The surface this minibinder covers on a 3'-5' exonuclease from a Paracoccaceae bacterium is a patchwork of helices and loops, where hydrophobic side chains lie among polar and charged ones.

Target sequence: MTLTFNALDIETANQYPESICQIGIAHFYNGSIIDTWSTLVNPKTTFHYQNIRVHGIRPEMVLGEPDFMEIQEELQQRLDGTIIVSHTSFDQGVMNRAADFYGIPRLNATWLDSCKIARKVWHSDRQGESFGLKSLADWLGINFKHHDALEDAITAGKITLLASQHSGMNLDQLK

Starting binder: SKDEILEYLISEFKKYVKLYNETSDNEAIEIAHKLFYKIFDNGNEEQKEILEKVIEKYDFYFF

In silico complex, binder last:
């Protein structure tokens, strides 16, 4: 139970938080992934070239996909009352600001930052090194397709598991 | 000048990315995110390359 959480990652179409265009969720139960969910999201706004270049999601790919409001019940069912892990606090900020933008309640969840968790456990081992997702994954021997929301979410979750295992700390102690 | 302002913003961007990497200060990553787009949308190719190298070095993506 101490290693039970939802790993989450998002991609955005542009600089604005309401521009979510992909969400990935991996449910970890007692250290194992027991469910995954991902969707493209129609942000109903423009795509910035730099965002497309990084994650590869183009405007035509989200035509016919649900908008953020249409997935709200699914998000609440999966995430409300849970522990959410994301790599950096960026995802929490975007999710909260998107909720505010659409006039819906923010998720009632405990957010953990796998970047902060990794720093707590490995700062002495990685002085001067990046604690970014790819850098940590490479160092830990985790292979993944970076900038895919589900793959990034799974990777953040695996980093959190390894940090807990290495330190002997549970999620409350890593918080 | 515009160029002097952008060079100042680039130095601030570098500072906040480094600060986030060292501390996980939530405000630092938000400031870096806003600075990224301001610089990228207004900068020349050399200035854009500096941003991209910083992002690659620290592997923090705001997308």

All structures and binding effects here are computed, and none has been measured. Each variant is built from and compared with the best design so far, called the reference.

The first variant has asparagine in place of Tyr20, in the binder's first helix. Its predicted binding is far worse than that of the reference. The tyrosine rests against target Thr88 and hydrogen-bonds to Asp113 and the Ser89 backbone. Asparagine may be too short to do the same, but the variant cannot be placed reliably on the target, so the cause is uncertain.

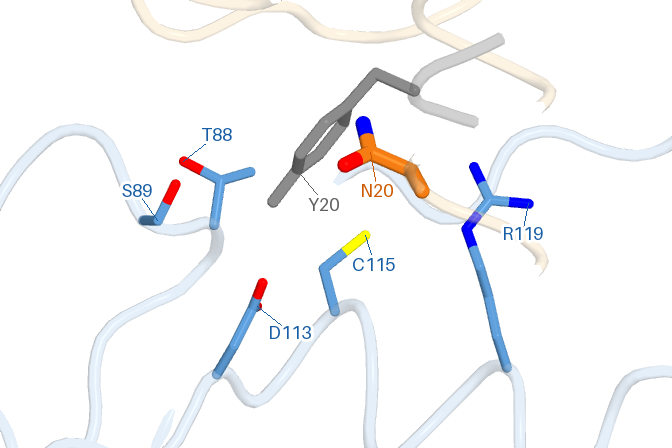
Asparagine (orange) in place of Tyr20 (gray), with target Thr88, Ser89, Asp113 and Arg119 in blue. Dashes in these pictures mark polar contacts in a single prediction; a bond that most other predictions lack is treated as absent in the text.

With aspartate in place of Glu22 in the first helix and alanine in place of Phe40 in the second, the modelled interaction strengthens, and this becomes the reference. Position 22 keeps its backbone hydrogen bond to target Arg119. Position 40 trades ring packing against target His48 and Gln50 for a backbone hydrogen bond to Tyr49. A smaller residue may let the helix settle closer, though neither change is tested alone.

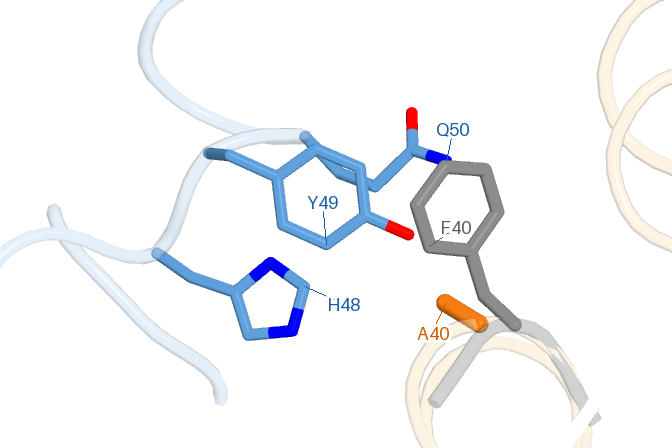
Alanine in place of Phe40, with target His48, Tyr49 and Gln50.

With serine in place of Tyr61, in the binder's terminal loop, the predicted hold tightens, and the change is kept. The tyrosine lies against target Val54 and His147, whereas serine only grazes Asp9, Ile10 and Phe90. Nearby, binder Lys57 and Tyr58 gain backbone hydrogen bonds to target Ser130 and Gly132, suggesting that the benefit comes from better-seated neighbors.

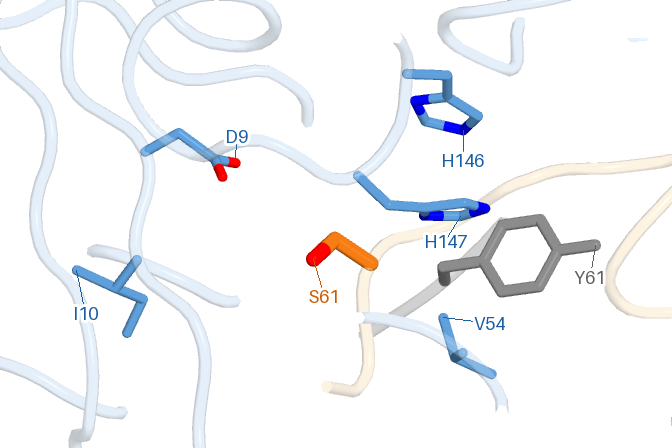
Serine in place of Tyr61, with target Asp9, Ile10, Val54 and His147.

According to the model, combining arginine in place of Tyr37, leucine in place of Tyr58 and asparagine in place of Ser61 likely diminishes binding greatly. In the reference, second-helix Tyr37 meets target Gln15, His48 and Asn51, while third-helix Tyr58 meets target Ser130 and Gly132. No dependable arrangement emerges for the variant, and no single change can be blamed.

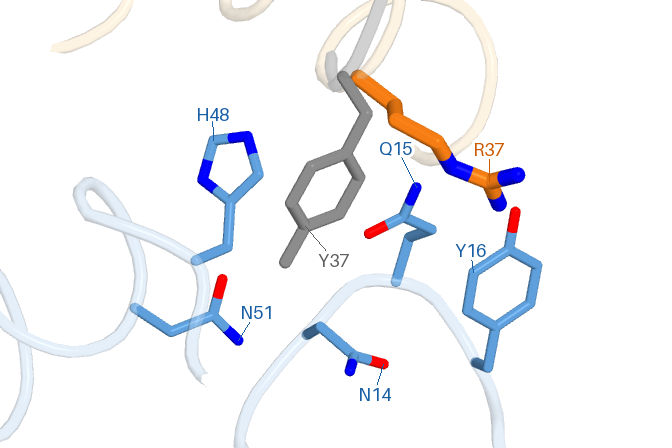
Arginine in place of Tyr37, laid onto the earlier design's pose, with target Gln15, His48 and Asn51.

Phenylalanine in place of Tyr20, aspartate in place of Glu52 and histidine in place of Phe62 are expected to leave the binder bound less tightly. Phenylalanine still touches target Thr88 but lacks the hydroxyl that bonds to Ser89 and Asp113. Binder Asp52 keeps the salt bridge to target Arg53, and binder His62 adds a hydrogen bond to target Thr88. The lost bonds, including those from binder Asn21 to target Glu129 and Phe131, may outweigh the gains.

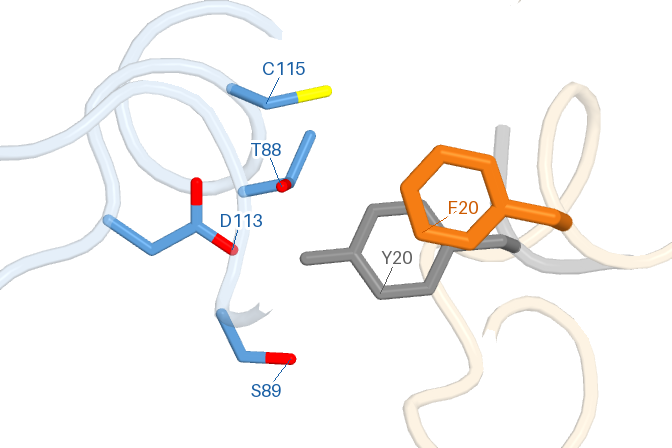
Phenylalanine in place of Tyr20, with target Thr88, Ser89 and Asp113.

When you put glutamate in place of Lys53, in the third helix, predicted affinity holds about level. Neither residue makes lasting contact with the target, which probably explains why reversing the charge matters so little. The reference stays as it is.

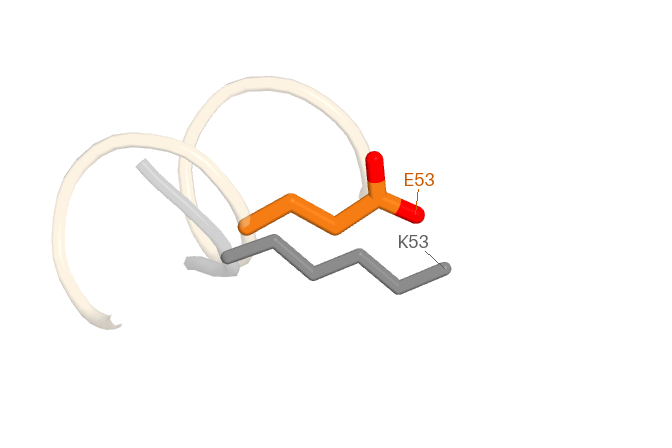
Glutamate in place of Lys53, with no target residue close enough to draw.

With glutamate in place of Ile50, computed binding is on par with that of the reference. This third-helix position has no stable target contact before or after, and the change is not carried forward.

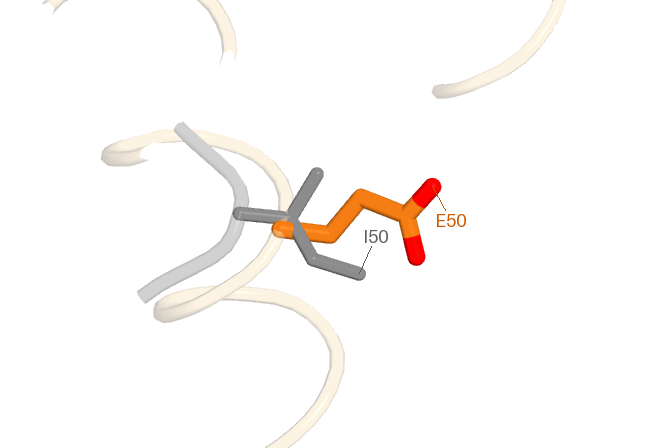
Glutamate in place of Ile50, with no target residue close enough to draw.

In the variant with histidine in place of Tyr20, glutamine in place of Asn26 and tyrosine in place of Lys57, the predicted interaction weakens sharply. Histidine keeps none of the tyrosine's contacts, and position 57 loses its backbone bond to target Ser130. Binder Asn21 also lets go of target Arg119 and Glu129. Added contact between binder Gln26 and target Ser89 apparently cannot compensate.

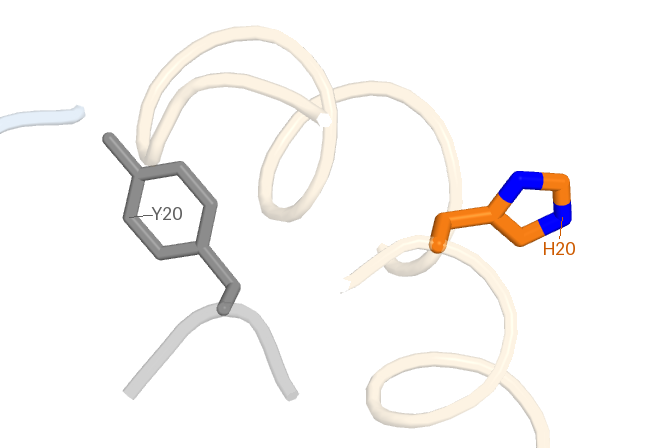
Histidine in place of Tyr20, with the old binder laid onto the new pose and no target residue near enough to draw.

With serine in place of Tyr20 and tryptophan in place of Ser61, the modelled hold is essentially unchanged, and the reference stands. Serine gives up target Thr88, Ser89 and Asp113, while tryptophan spreads against target Val54, His146 and His147. A gain may offset a loss, but either way Tyr20 is dispensable in this setting.

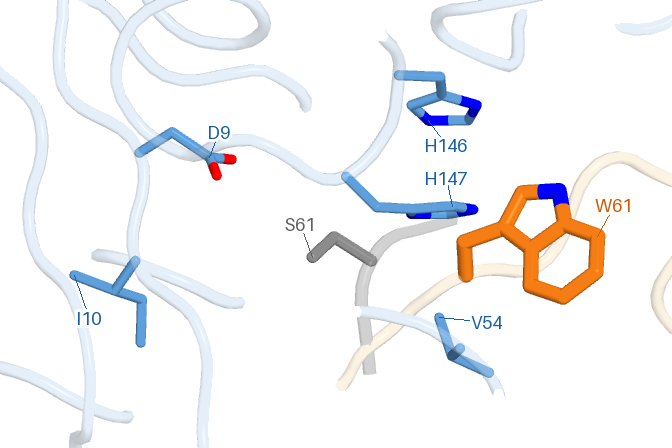
Tryptophan in place of Ser61, with target Val54, His146 and His147.

The model suggests that leucine in place of His33 and asparagine in place of Asp41, both in the second helix, diminish binding. Leucine retains contact with target Phe90 but loses Gln15, and binder Glu30 loses its salt bridge to target Arg97. Asparagine still hydrogen-bonds to target His48, though without a charge. Either change could be responsible.

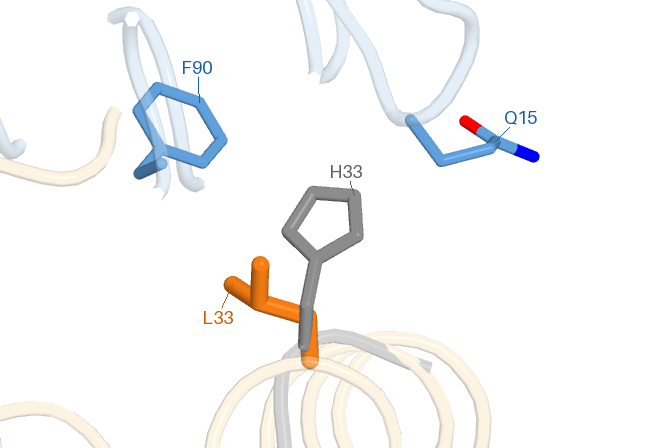
Leucine in place of His33, with target Gln15 and Phe90.

Asparagine in place of Tyr37 and proline in place of Ser61 are predicted to leave the binder bound far less tightly. The variant has no trustworthy placement from which to read contacts. It lacks the ring that lies against target Gln15 and His48, and proline may also restrict the binder's terminal loop.

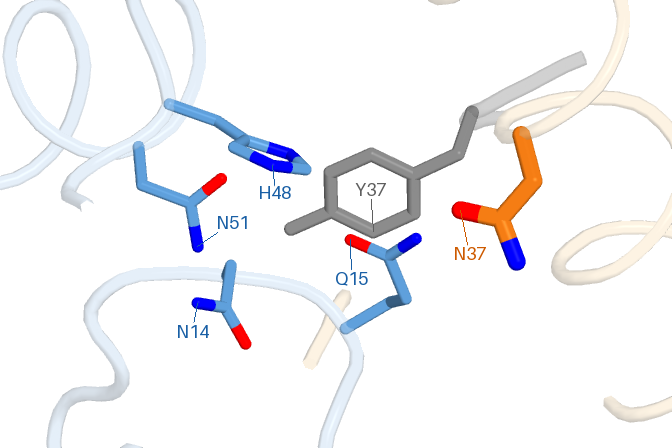
Asparagine in place of Tyr37, with target Asn14, Gln15, His48 and Asn51.

When you put threonine in place of Asp41, predicted affinity falls. Aspartate hydrogen-bonds to target His48, which threonine merely brushes. A neutral side chain branched close to the backbone seems a poor substitute for the carboxylate here.

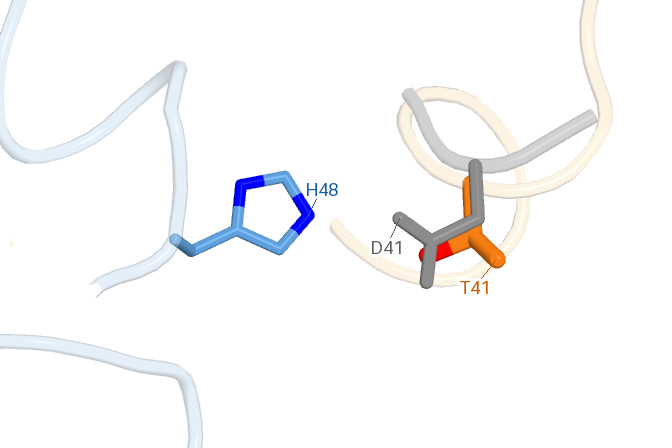
Threonine in place of Asp41, with target His48.

With isoleucine in place of Ala28 and tyrosine in place of Phe60, computed binding is worse than that of the reference. Second-helix position 28 makes no lasting target contact either way. In the terminal loop, the new tyrosine leaves target Thr88 and bonds to the Phe131 backbone. Binder Tyr20 meanwhile loses target Thr88, Ser89 and Asp113, so the new bond may come at a cost elsewhere.

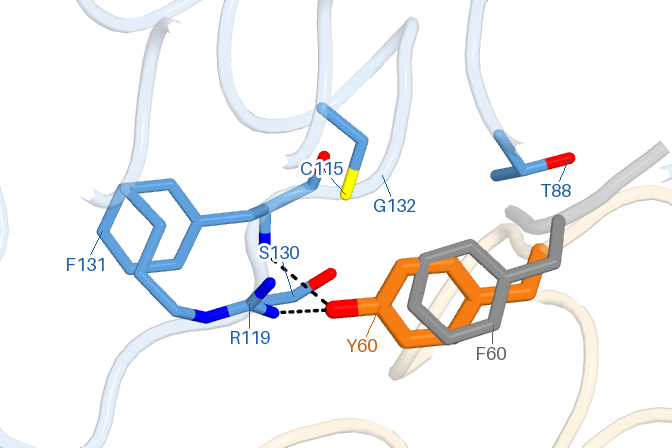
Tyrosine in place of Phe60, with target Thr88, Phe131 and Gly132.

In the variant with asparagine in place of Asp22 and phenylalanine in place of Tyr37, the predicted interaction is preserved, and the reference remains. Position 22 still reaches target Arg119 through its backbone. Phenylalanine loses the hydrogen bond to target Asn51 but stays against Gln15 and His48. Together with the arginine and asparagine variants at position 37, this suggests that the ring matters more than the hydroxyl.

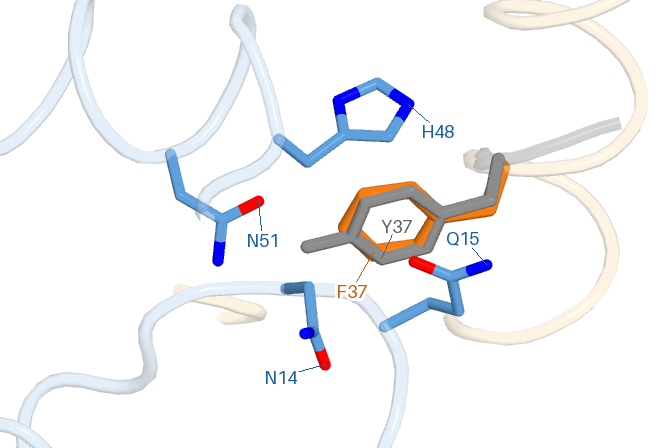
Phenylalanine in place of Tyr37, with target Gln15, His48 and Asn51.

With proline in place of Asp22 and glutamine in place of Lys57, the modelled hold loosens. These positions lose their backbone hydrogen bonds to target Arg119 and Ser130, respectively, and binder Tyr20 and Asn21 lose bonds too. Proline may distort the first helix, although its effect is not isolated.

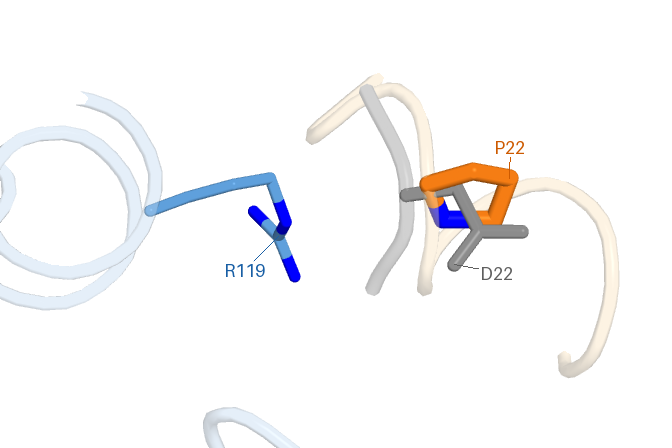
Proline in place of Asp22, with target Arg119.

According to the model, aspartate in place of Asn26, methionine in place of Ile29 and tyrosine in place of Glu30 likely enhance binding, and these second-helix changes enter the reference. Aspartate keeps the bond to target Ser89 and adds a salt bridge to Lys116, despite the like charge of nearby Asp113. Methionine shifts packing from target Thr88 to Phe90, a good partner for a flexible hydrophobic chain. Tyrosine exchanges the salt bridge with target Arg97 for a bond to the Ser89 backbone. The gain belongs to the set, and comes even though binder Tyr20 loses its hydrogen bonds.

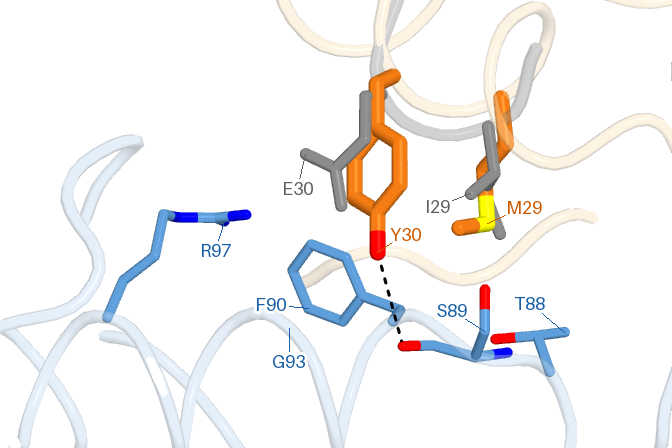
Methionine in place of Ile29 and tyrosine in place of Glu30, with target Thr88, Ser89, Phe90 and Arg97.

Arginine in place of His33 is expected to leave the binder bound less tightly. Both residues touch target Phe90, but arginine replaces packing against Gln15 with hydrogen bonds to the Asn14 and Gln15 backbone. The earlier leucine also loses that packing, so a compact polar ring may fit this spot better.

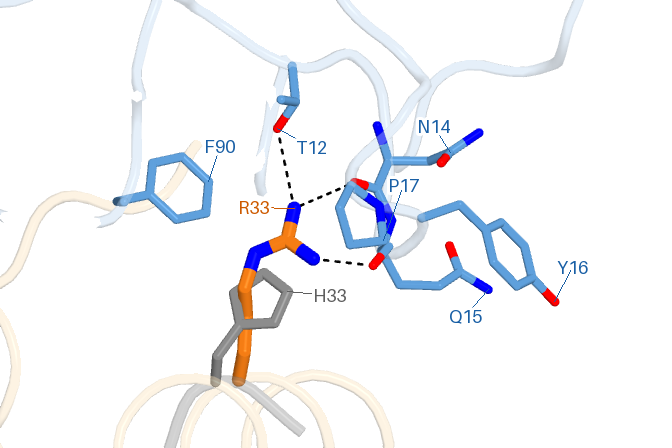
Arginine in place of His33, with target Asn14, Gln15 and Phe90.

When you put arginine in place of Glu52 and tyrosine in place of Phe62, predicted affinity falls. Third-helix position 52 loses its salt bridge to target Arg53, which a positive side chain would tend to repel. In the terminal loop, tyrosine keeps contact with target Phe90 and adds Thr88. The charge reversal is a plausible cause, but it is not tested alone.

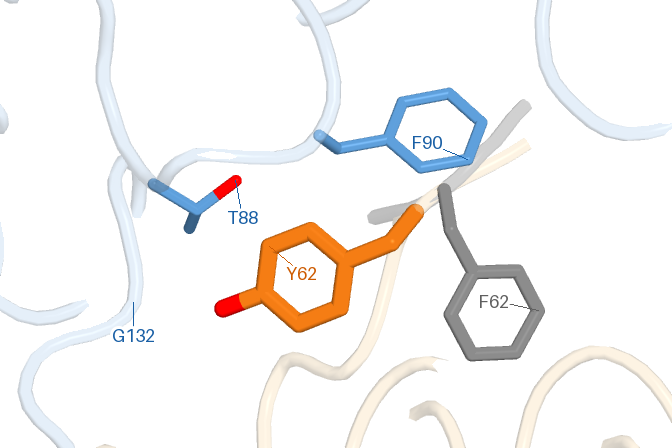
Tyrosine in place of Phe62, with target Thr88, Phe90 and Gly132.

The best design overall carries aspartate in place of both Glu22 and Asn26, methionine in place of Ile29, tyrosine in place of Glu30, alanine in place of Phe40 and serine in place of Tyr61. It is predicted to bind far better than the starting binder, with a confidently modelled interface.

Final binder: SKDEILEYLISEFKKYVKLYNDTSDDEAMYIAHKLFYKIADNGNEEQKEILEKVIEKYDFSFF

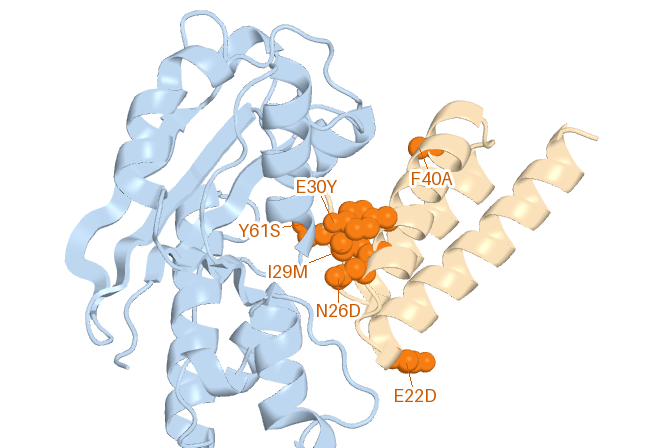
The final complex, with the target pale blue, the binder pale orange and side chains that differ from the start as orange spheres.

Against this target, the predictions favor an interface carried largely by the binder's second helix and terminal loop. Near target Ser89, Phe90 and Lys116, they favor an acidic residue at binder position 26, a flexible hydrophobic one at 29 and tyrosine at 30, taken together. Further along, they favor histidine at 33, an aromatic ring at 37 and aspartate at 41 facing target His48. Alanine at 40 is favored in combination with aspartate at 22.

Beyond that helix, the favored design keeps binder Glu52 paired with target Arg53 and binder Asp59 bonded to the target backbone from Leu133 to Ser135. It retains phenylalanines at binder positions 60, 62 and 63, with serine preferred to tyrosine at 61, although bulk there is not ruled out.

The predictions argue against asparagine at binder position 20, arginine at 33 and threonine at 41. Combined changes also advise caution about losing the ring at 37, reversing the charge at 52 or placing proline at 22 or 61. Tyrosine remains the safer choice at 20, even though its hydrogen bonds are absent from the best design.